# Editing an antibody Fv against a MutT/Nudix family protein

The target was a putative NTP pyrophosphohydrolase of the MutT/Nudix family, from the Rhizobium/Agrobacterium group.

Target sequence: MTLLARLASDVQLMFRRPPRQQYGAICYRVRKKSGEVEVLLMTSRDTGRWVIPKGWPMTGKCAHEVAAQEALEEAGVRGVAETETLGAYTYSKVLRDGVQVVCKVQVYALEVTEMVKNFKEKGERRIEWVSLDEAAGRVREPELRGLFLAFKRKMSDRLSPKAAKQQAPAAKQIAAE

Starting Fv, numbered sequentially along each chain: VH: QVQLQESGPGLVKPSETLSLTCTVSGFPVSSYFWHWVRQAPGKGLEWLGVINPDGKALYNTPFTSRLTISVDTSKNQFSLKLSSVTAADTAVYYCARRFSNSFDHWGQGTLVTVSS VL: EIVLTQSPDFQSVTPKEKVTITCRASQSIDDELHWYQQKPDQSPKLLIKHASELQSGIPSRFSGSGSGTDFTLTINSLEAEDAATYYCQQGFGQRATFGQGTKLEIK

The two are predicted to dock like this:
Amino acid sequence: MTLLARLASDVQLMFRRPPRQQYGAICYRVRKKSGEVEVLLMTSRDTGRWVIPKGWPMTGKCAHEVAAQEALEEAGVRGVAETETLGAYTYSKVLRDGVQVVCKVQVYALEVTEMVKNFKEKGERRIEWVSLDEAAGRVREPELRGLFLAFKRKMSDRLSPKAAKQQAPAAKQIAAE
Amino acid sequence: QVQLQESGPGLVKPSETLSLTCTVSGFPVSSYFWHWVRQAPGKGLEWLGVINPDGKALYNTPFTSRLTISVDTSKNQFSLKLSSVTAADTAVYYCARRFSNSFDHWGQGTLVTVSS
Amino acid sequence: EIVLTQSPDFQSVTPKEKVTITCRASQSIDDELHWYQQKPDQSPKLLIKHASELQSGIPSRFSGSGSGTDFTLTINSLEAEDAATYYCQQGFGQRATFGQGTKLEIK
């Protein structure tokens, strides 16, 4: 059993397997007082590094639904996950037998609507709400840092006064024609 | 602003334990990765280890058996203990914060001399 | 372990000249290469992070380039205050490694 599993892992390493797929959530909230966008980080259980909620594909669930489920199970967060991805990042995971595999995490924005007190992994992780710049500085993966910075730009545009003005005039112009 | 200050004895006898503390002001010690780096006189920078936000430590391989890094969240400090020191451990010791995978804040450094 | 090799170890330079320092990594570290300046009896100071990102308060005569394994720090018009030792550092993964250093002196 254990010897056969080690042999299978060694063969897979020799042939350079494709990345294993995961789905993750950037859980965010907009603070009413400051207008600041905050995002959720949590510590990984294996290395203690700052990560986002993420996990493996689930039978019968779309990618953004998996991301939302992992946010609930790992961080006690419920919200509305966007169906359009923010992008992806990769990281290396060391398996029990010492073999490294590459994981690719497809990331979805999730606007938080509720914090749940009792959830599956409660007490297993340190959880903090931080600014987008802070999140980018805390995470180890360069591509994940890039996703936080890109999301900052996206949210800045979405919340700007110019975005509000552009929406109102377009509807009126279409009606006149 | 984040500020870091090393403190501890400047003279340690051979075979004893070198003990240093880094006091952090401006940010919670529990929110960042904190490192120890040393520099022997006239030599380059040598990374010693890190303590993670969850309190787990990782050490540079030559130091694994002698080095302990710990955190005291109530005092907002993290510490270094290096056992069984020799003259080769004489160096300036720095504490540093890792942010964006670089060291953006350093303490001023403290010289520790290992001598009889 | 990721080894960083700097070149040169030492350089004596005339003011106003262009200075180039290289750092080579033993494996790809993407853009996770950072540059520090250290003057005598001082702590290292972060100059450039992520290969090319100049830090606030650092003069624009400093620049960095590269990705993967080969990285360069450039001082386009050396000033007397730039006499120091320069280190590269990799931030790939949880560990860190420093180059051996490059000492610059003014002629």

All structures and binding effects described here were predicted by computation, and none was measured at the bench.

## VH Asn101 to Ile

In the starting design, which served as the first reference, VH Asn101 in CDR-H3 hydrogen-bonded to the backbone of target Arg140. With Ile there, the mutant was expected to be a far weaker binder and was dropped. It could not be placed reliably on the target, plausibly because Ile put branched bulk where a polar group was needed.

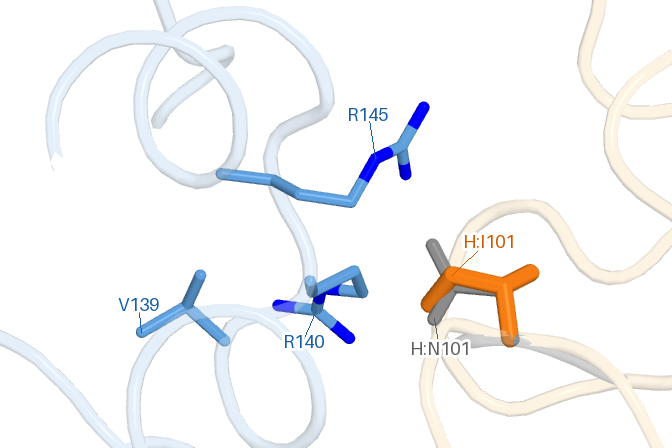
VH Asn101 to Ile, overlaid on the reference pose near target Arg140, with the old side chain gray, the new one orange and target residues blue. Throughout, dashed lines are the polar contacts of just the one model drawn; the text counts only contacts that most of the models share.

## VH Arg98 to Lys and VL His50 to Leu

VH Arg98 in CDR-H3 only grazed target Arg140, while VL His50 in CDR-L2 lay against target Arg145 and hydrogen-bonded to it. This pair was also expected to give a much weaker binder, so the reference stood. No dependable binding mode emerged. Losing the His hydrogen bond was a reasonable suspect, but neither edit was tried alone.

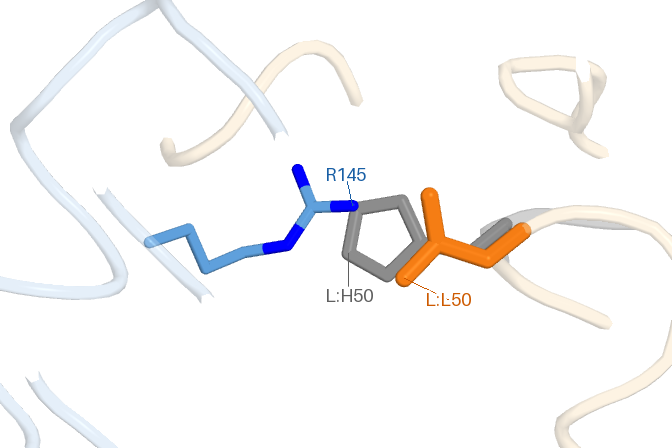
VL His50 to Leu beside target Arg145, overlaid on the reference pose.

## VL Gln94 to Asp

VL Gln94 in CDR-L3 rested against target Arg140. The Asp mutant was expected to be a stronger binder and became the reference. Asp94 kept that packing and formed salt bridges with target Arg49 and Arg140, while VH Arg98 also settled against Arg140. A carboxylate probably suited this positive patch better than a neutral amide.

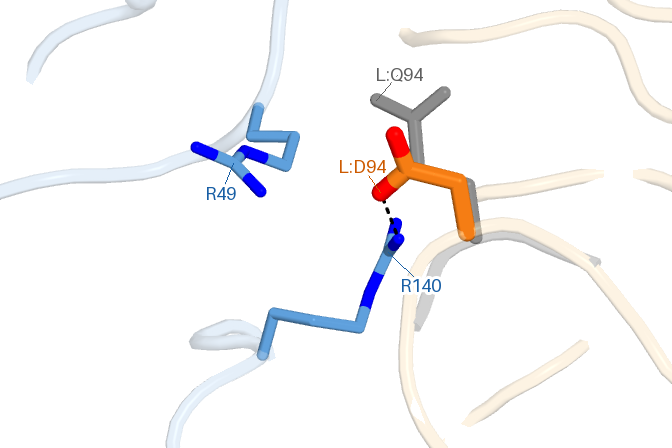
VL Gln94 to Asp with target Arg49 and Arg140, the old binder overlaid on the new pose.

## VH Ser31 to Asp and VL Asp31 to Tyr

VH Ser31 in CDR-H1 hydrogen-bonded to target Glu128 and, through its backbone, to target Trp50. VL Asp31 in CDR-L1 formed a salt bridge with target Arg145. The prediction was a far weaker binder, and both edits were discarded.

VH Asp31 paired with target Arg126 and Arg138 but sat near the negative Glu128, and VL Tyr31 found no lasting contact. The pose shifted, and VH Ser30 lost a hydrogen bond to Arg126. Charge repulsion and the missing VL salt bridge could both have contributed.

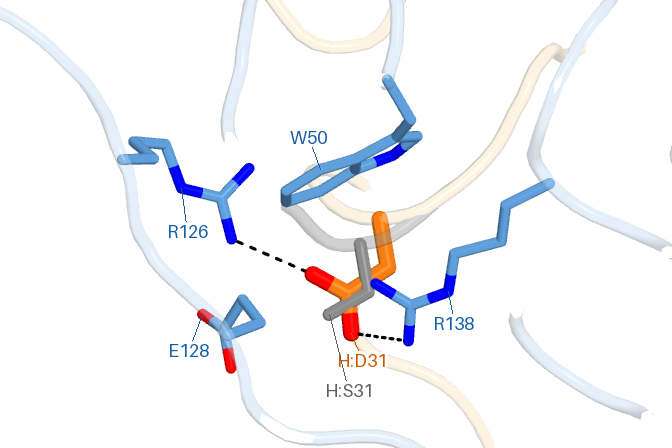
VH Ser31 to Asp among target Trp50, Arg126, Glu128 and Arg138.

## VH Pro53 to Val and VH Arg98 to Glu

VH Pro53 in CDR-H2 leaned on target Trp50, and VH Arg98 lay against the similarly charged target Arg140. Expected to be a stronger binder, this mutant took over as the reference.

Val53 touched target Thr43 and Gly48 as well as Trp50, and Glu98 formed a salt bridge with target Arg49. The backbone of VL Phe92 also gained a hydrogen bond to Arg140. Turning repulsion into attraction was a plausible explanation, although the broader packing of Val could have mattered too.

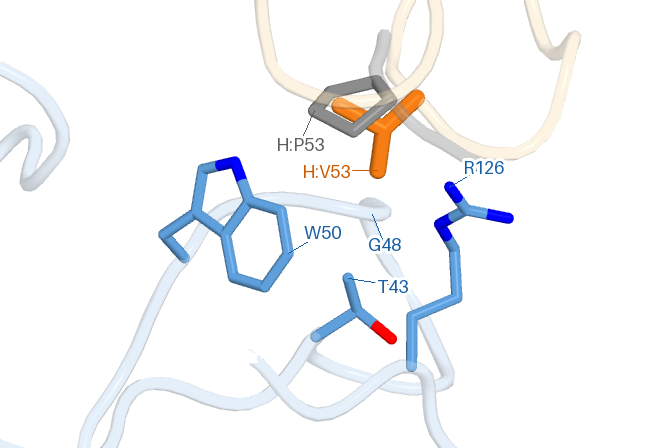
VH Pro53 to Val near target Thr43, Gly48 and Trp50.

## VH Ser100 to Gln and VH Asn101 to Tyr

In CDR-H3, VH Ser100 shared a backbone-to-backbone hydrogen bond with target Gly137, and VH Asn101 nestled against target Arg140 and bonded to its backbone. The mutant was expected to be a much weaker binder and was set aside. Its position on the target was uncertain. As with Ile earlier, a larger replacement for Asn101 may have spoiled a close backbone fit, though Gln100 could have shared the blame.

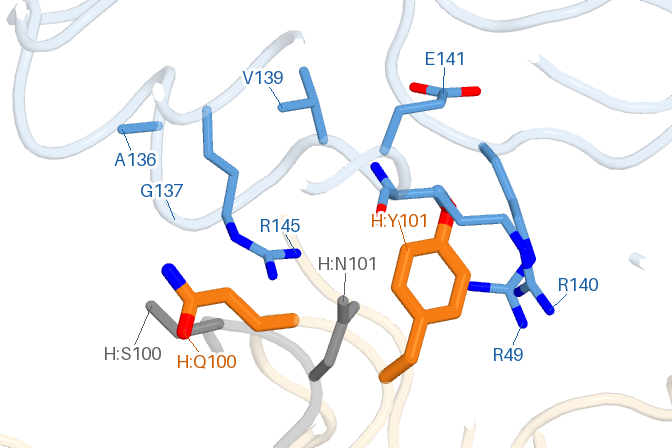
VH Ser100 to Gln and VH Asn101 to Tyr near target Gly137, Val139 and Arg140.

## VH Ser31 to Glu and VH Asn52 to Leu

VH Ser31 still bonded to target Glu128 and Trp50, and VH Asn52 in CDR-H2 hydrogen-bonded to the backbone of target Thr47. A weaker binder was expected, so neither edit was kept.

Glu31 gained a salt bridge with target Arg138 but pressed against Glu128. Leu52 gave up the Thr47 bond and touched target Arg49. Both acids tried at VH position 31 thus met the same like charge, a likely cost, though each came with a second edit.

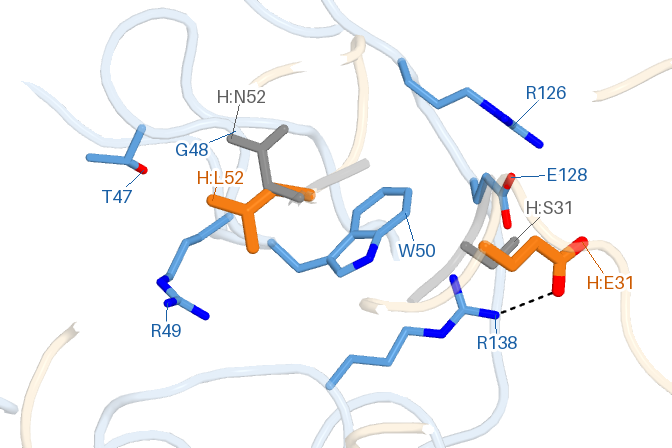
VH Ser31 to Glu and VH Asn52 to Leu with target Thr47, Arg49, Glu128 and Arg138.

## VL Gly93 to Asn

The backbone of VL Gly93 in CDR-L3 hydrogen-bonded to target Arg140. With Asn, the Fv was expected to be a stronger binder, and it became the reference. Asn93 made the same bond, so the contacts did not explain the gain. Replacing a flexible Gly may have steadied the loop.

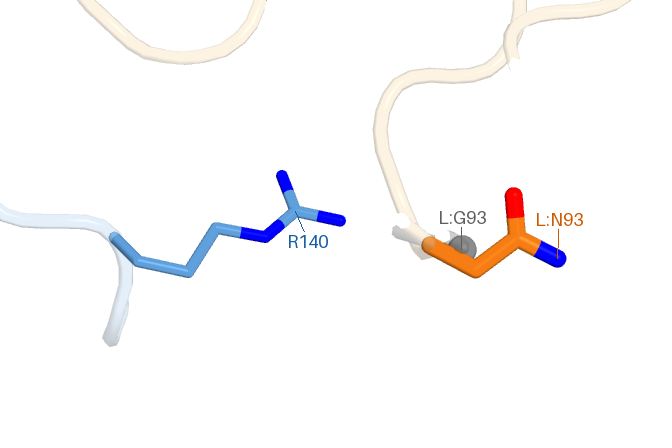
VL Gly93 to Asn beside target Arg140.

## VL Asn93 to Val and VL Asp94 to Leu

VL Asn93 supplied that backbone bond, and VL Asp94 bridged target Arg49 and Arg140. This mutant was expected to be a far weaker binder, leaving the reference unchanged. No trustworthy complex was obtained. Hydrophobic side chains probably made poor partners for the arginines, particularly with the carboxylate gone.

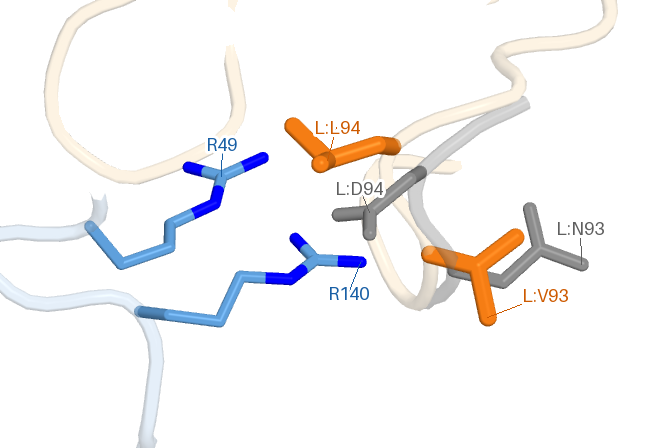
VL Asn93 to Val and VL Asp94 to Leu, overlaid on the reference pose near target Arg49 and Arg140.

## VH Val53 to Pro and VH Asp54 to Ile

VH Val53 contacted target Thr43, Gly48 and Trp50, whereas its CDR-H2 neighbour Asp54 only skimmed target Thr43, Ser44 and Gly48. Together, the edits were expected to make a stronger binder, and both entered the reference.

The restored Pro53 touched only Trp50, and Ile54 took over the packing against Thr43 and Gly48. This patch seemed to welcome a nonpolar side chain, and supplying it from position 54 also removed a charge that had no evident partner.

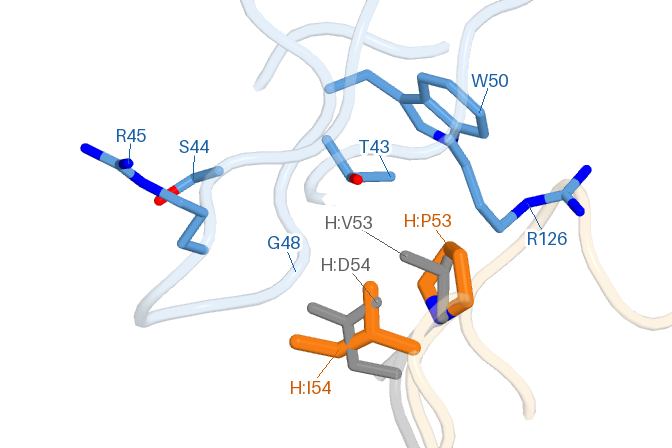
VH Val53 to Pro and VH Asp54 to Ile near target Thr43, Gly48 and Trp50.

## VL Gly91 to Asn

VL Gly91 in CDR-L3 made another backbone hydrogen bond to target Arg140. Predicted binding was about the same with Asn, so Gly stayed. The bond survived, and VL Glu32 gained contact with target Pro142. However, VL Asp31 lost its salt bridge to target Arg145 and VL Asn93 its bond to Arg140, so gains and losses may have cancelled.

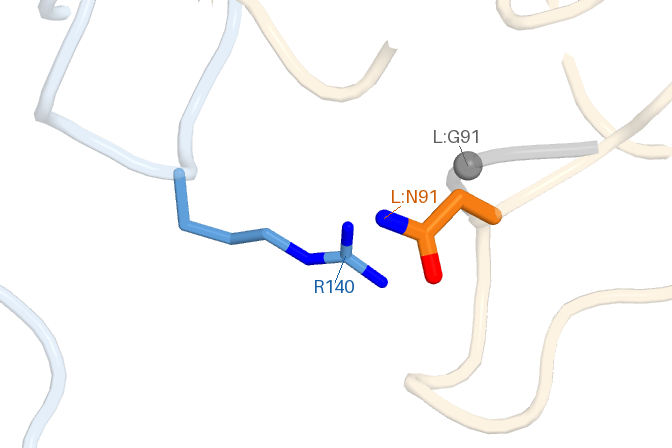
VL Gly91 to Asn beside target Arg140.

## VH Phe33 to Leu

VH Phe33 in CDR-H1 lay across target Gly48 and Arg49. The Leu mutant was expected to be a comparable binder and was not adopted. Leu retained only the Arg49 contact, which suggested that the aromatic ring was dispensable here.

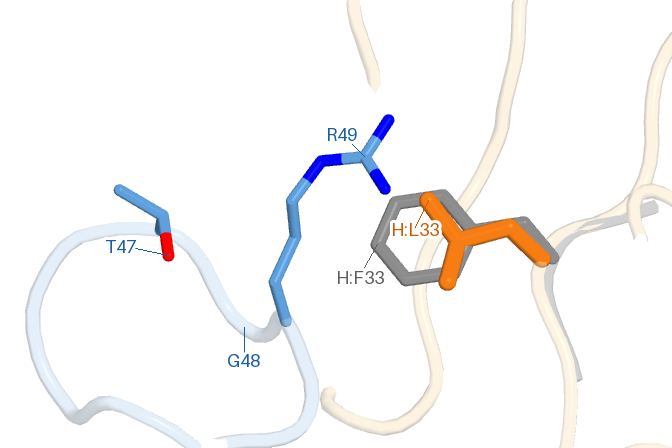
VH Phe33 to Leu near target Thr47, Gly48 and Arg49.

## VH Phe99 to Leu

VH Phe99 in CDR-H3 covered Glu134 and Gly137 on a target helix. Leu was expected to make a weaker binder, and the reference kept Phe. Leu99 touched Gly137 and target Arg138 but no longer Glu134. A flat ring probably fitted the helix surface exposed by the glycine better than a branched chain did.

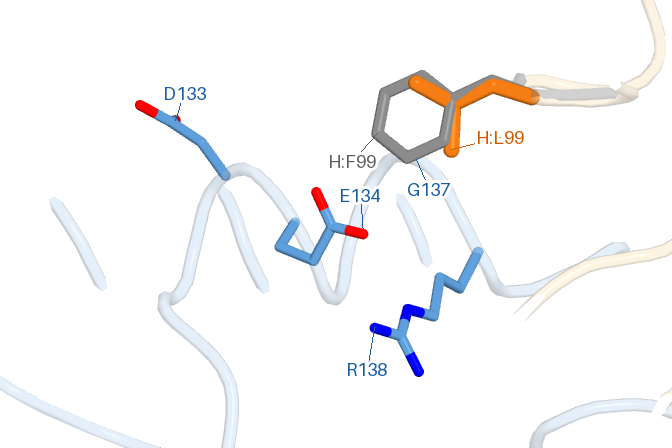
VH Phe99 to Leu against target Glu134, Gly137 and Arg138.

## VH Ile54 to Val

VH Ile54 sat against target Thr43 and Gly48. The mutant was expected to bind about equally well, and Ile remained. Val reached only Thr43, so a smaller nonpolar side chain was apparently enough.

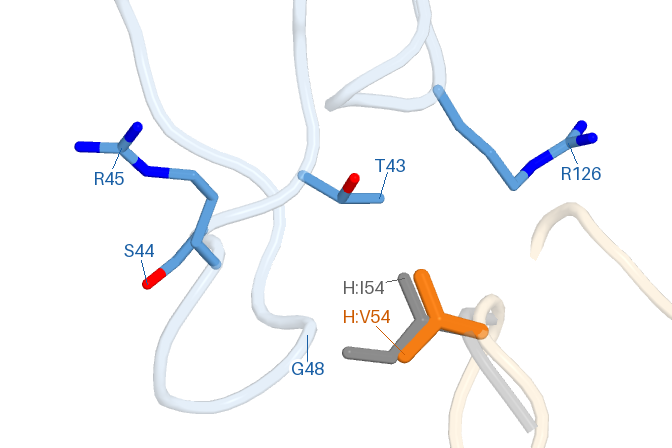
VH Ile54 to Val near target Thr43 and Gly48.

## VH Ser30 to Asp and VH Glu98 to Asp

VH Ser30 in CDR-H1 hydrogen-bonded to target Arg126 through both backbone and side chain. VH Glu98 by now bridged target Arg49 and Arg140. Neither a stronger nor a weaker binder was expected, and the reference held.

Asp30 added a salt bridge with Arg126, but the shorter Asp98 paired only with Arg140. VL Gly91 and Asn93 also lost their backbone bonds to Arg140. A gain at one site may have offset a loss at the other.

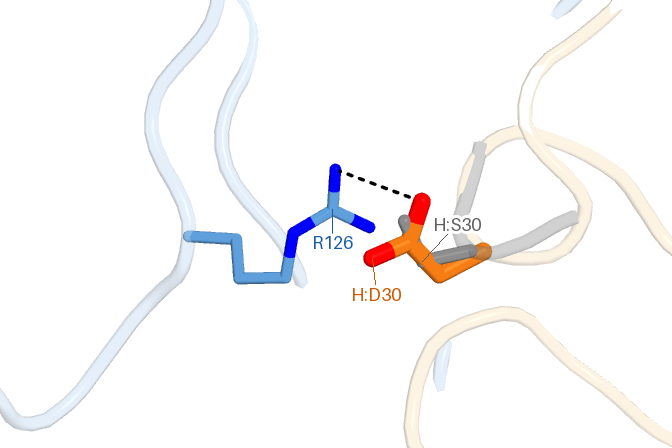
VH Ser30 to Asp beside target Arg126.

## VH Pro53 to Glu and VH Lys56 to Arg

VH Pro53 rested on target Trp50, and VH Lys56 in CDR-H2 lightly brushed target Arg45 and Asp46. The mutant was expected to be a weaker binder and was dropped.

Arg56 hydrogen-bonded to the Asp46 backbone, but Glu53 left Trp50 for target Thr43, which VH Ile54 no longer touched. The lost nonpolar packing probably outweighed the new bond.

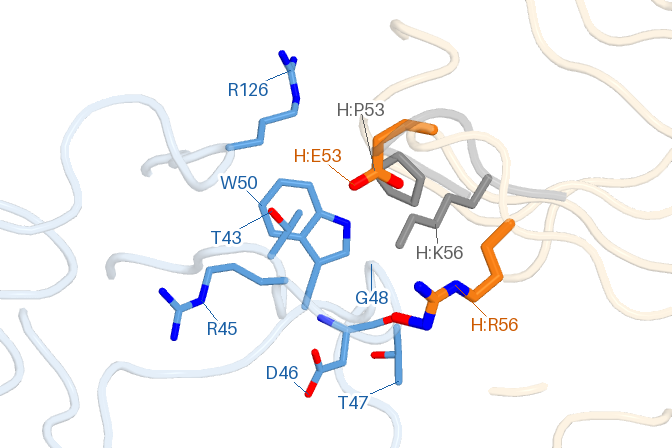
VH Pro53 to Glu and VH Lys56 to Arg near target Thr43, Asp46 and Trp50.

## The final design and what the predictions favored

The best design overall was the last reference: VH: QVQLQESGPGLVKPSETLSLTCTVSGFPVSSYFWHWVRQAPGKGLEWLGVINPIGKALYNTPFTSRLTISVDTSKNQFSLKLSSVTAADTAVYYCAREFSNSFDHWGQGTLVTVSS VL: EIVLTQSPDFQSVTPKEKVTITCRASQSIDDELHWYQQKPDQSPKLLIKHASELQSGIPSRFSGSGSGTDFTLTINSLEAEDAATYYCQQGFNDRATFGQGTKLEIK

It differed from the start by VH Asp54 to Ile, VH Arg98 to Glu, VL Gly93 to Asn and VL Gln94 to Asp. It was expected to be a far stronger binder than the start, and its interface was modelled with confidence.

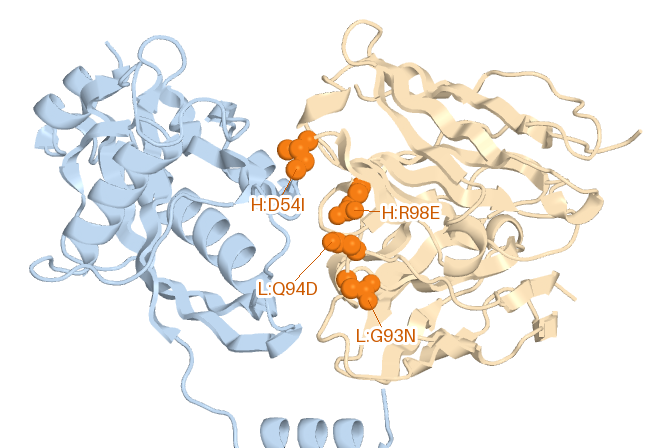
The final complex, with the target pale blue, the binder pale orange and the side chains that differ from the start as orange spheres.

The predictions favored acidic side chains at VH 98 and VL 94, facing target Arg49 and Arg140. Around them, they favored Asn at VH 101 to meet the Arg140 backbone, and Asn over Gly at VL 93. VL Asp31, Glu32 and His50 held target Arg145, and paired edits that removed Asp31 or His50 fared badly.

Nonpolar side chains were favored in specific places: Phe at VH 99 on the target helix, and Pro at VH 53 with Ile or Val at VH 54 by target Trp50 and Thr43. VH 33 accepted Phe or Leu, and VL 91 accepted Gly or Asn.

The predictions argued against bulky hydrophobic residues at VH 101. On the evidence of paired edits only, they also disfavored hydrophobic residues at VL 93 and 94, Leu at VH 52, Glu at VH 53 and acids at VH 31. Even on this arginine-rich surface, negative charge seemed to pay only where it reached an arginine without crowding a target acid such as Glu128.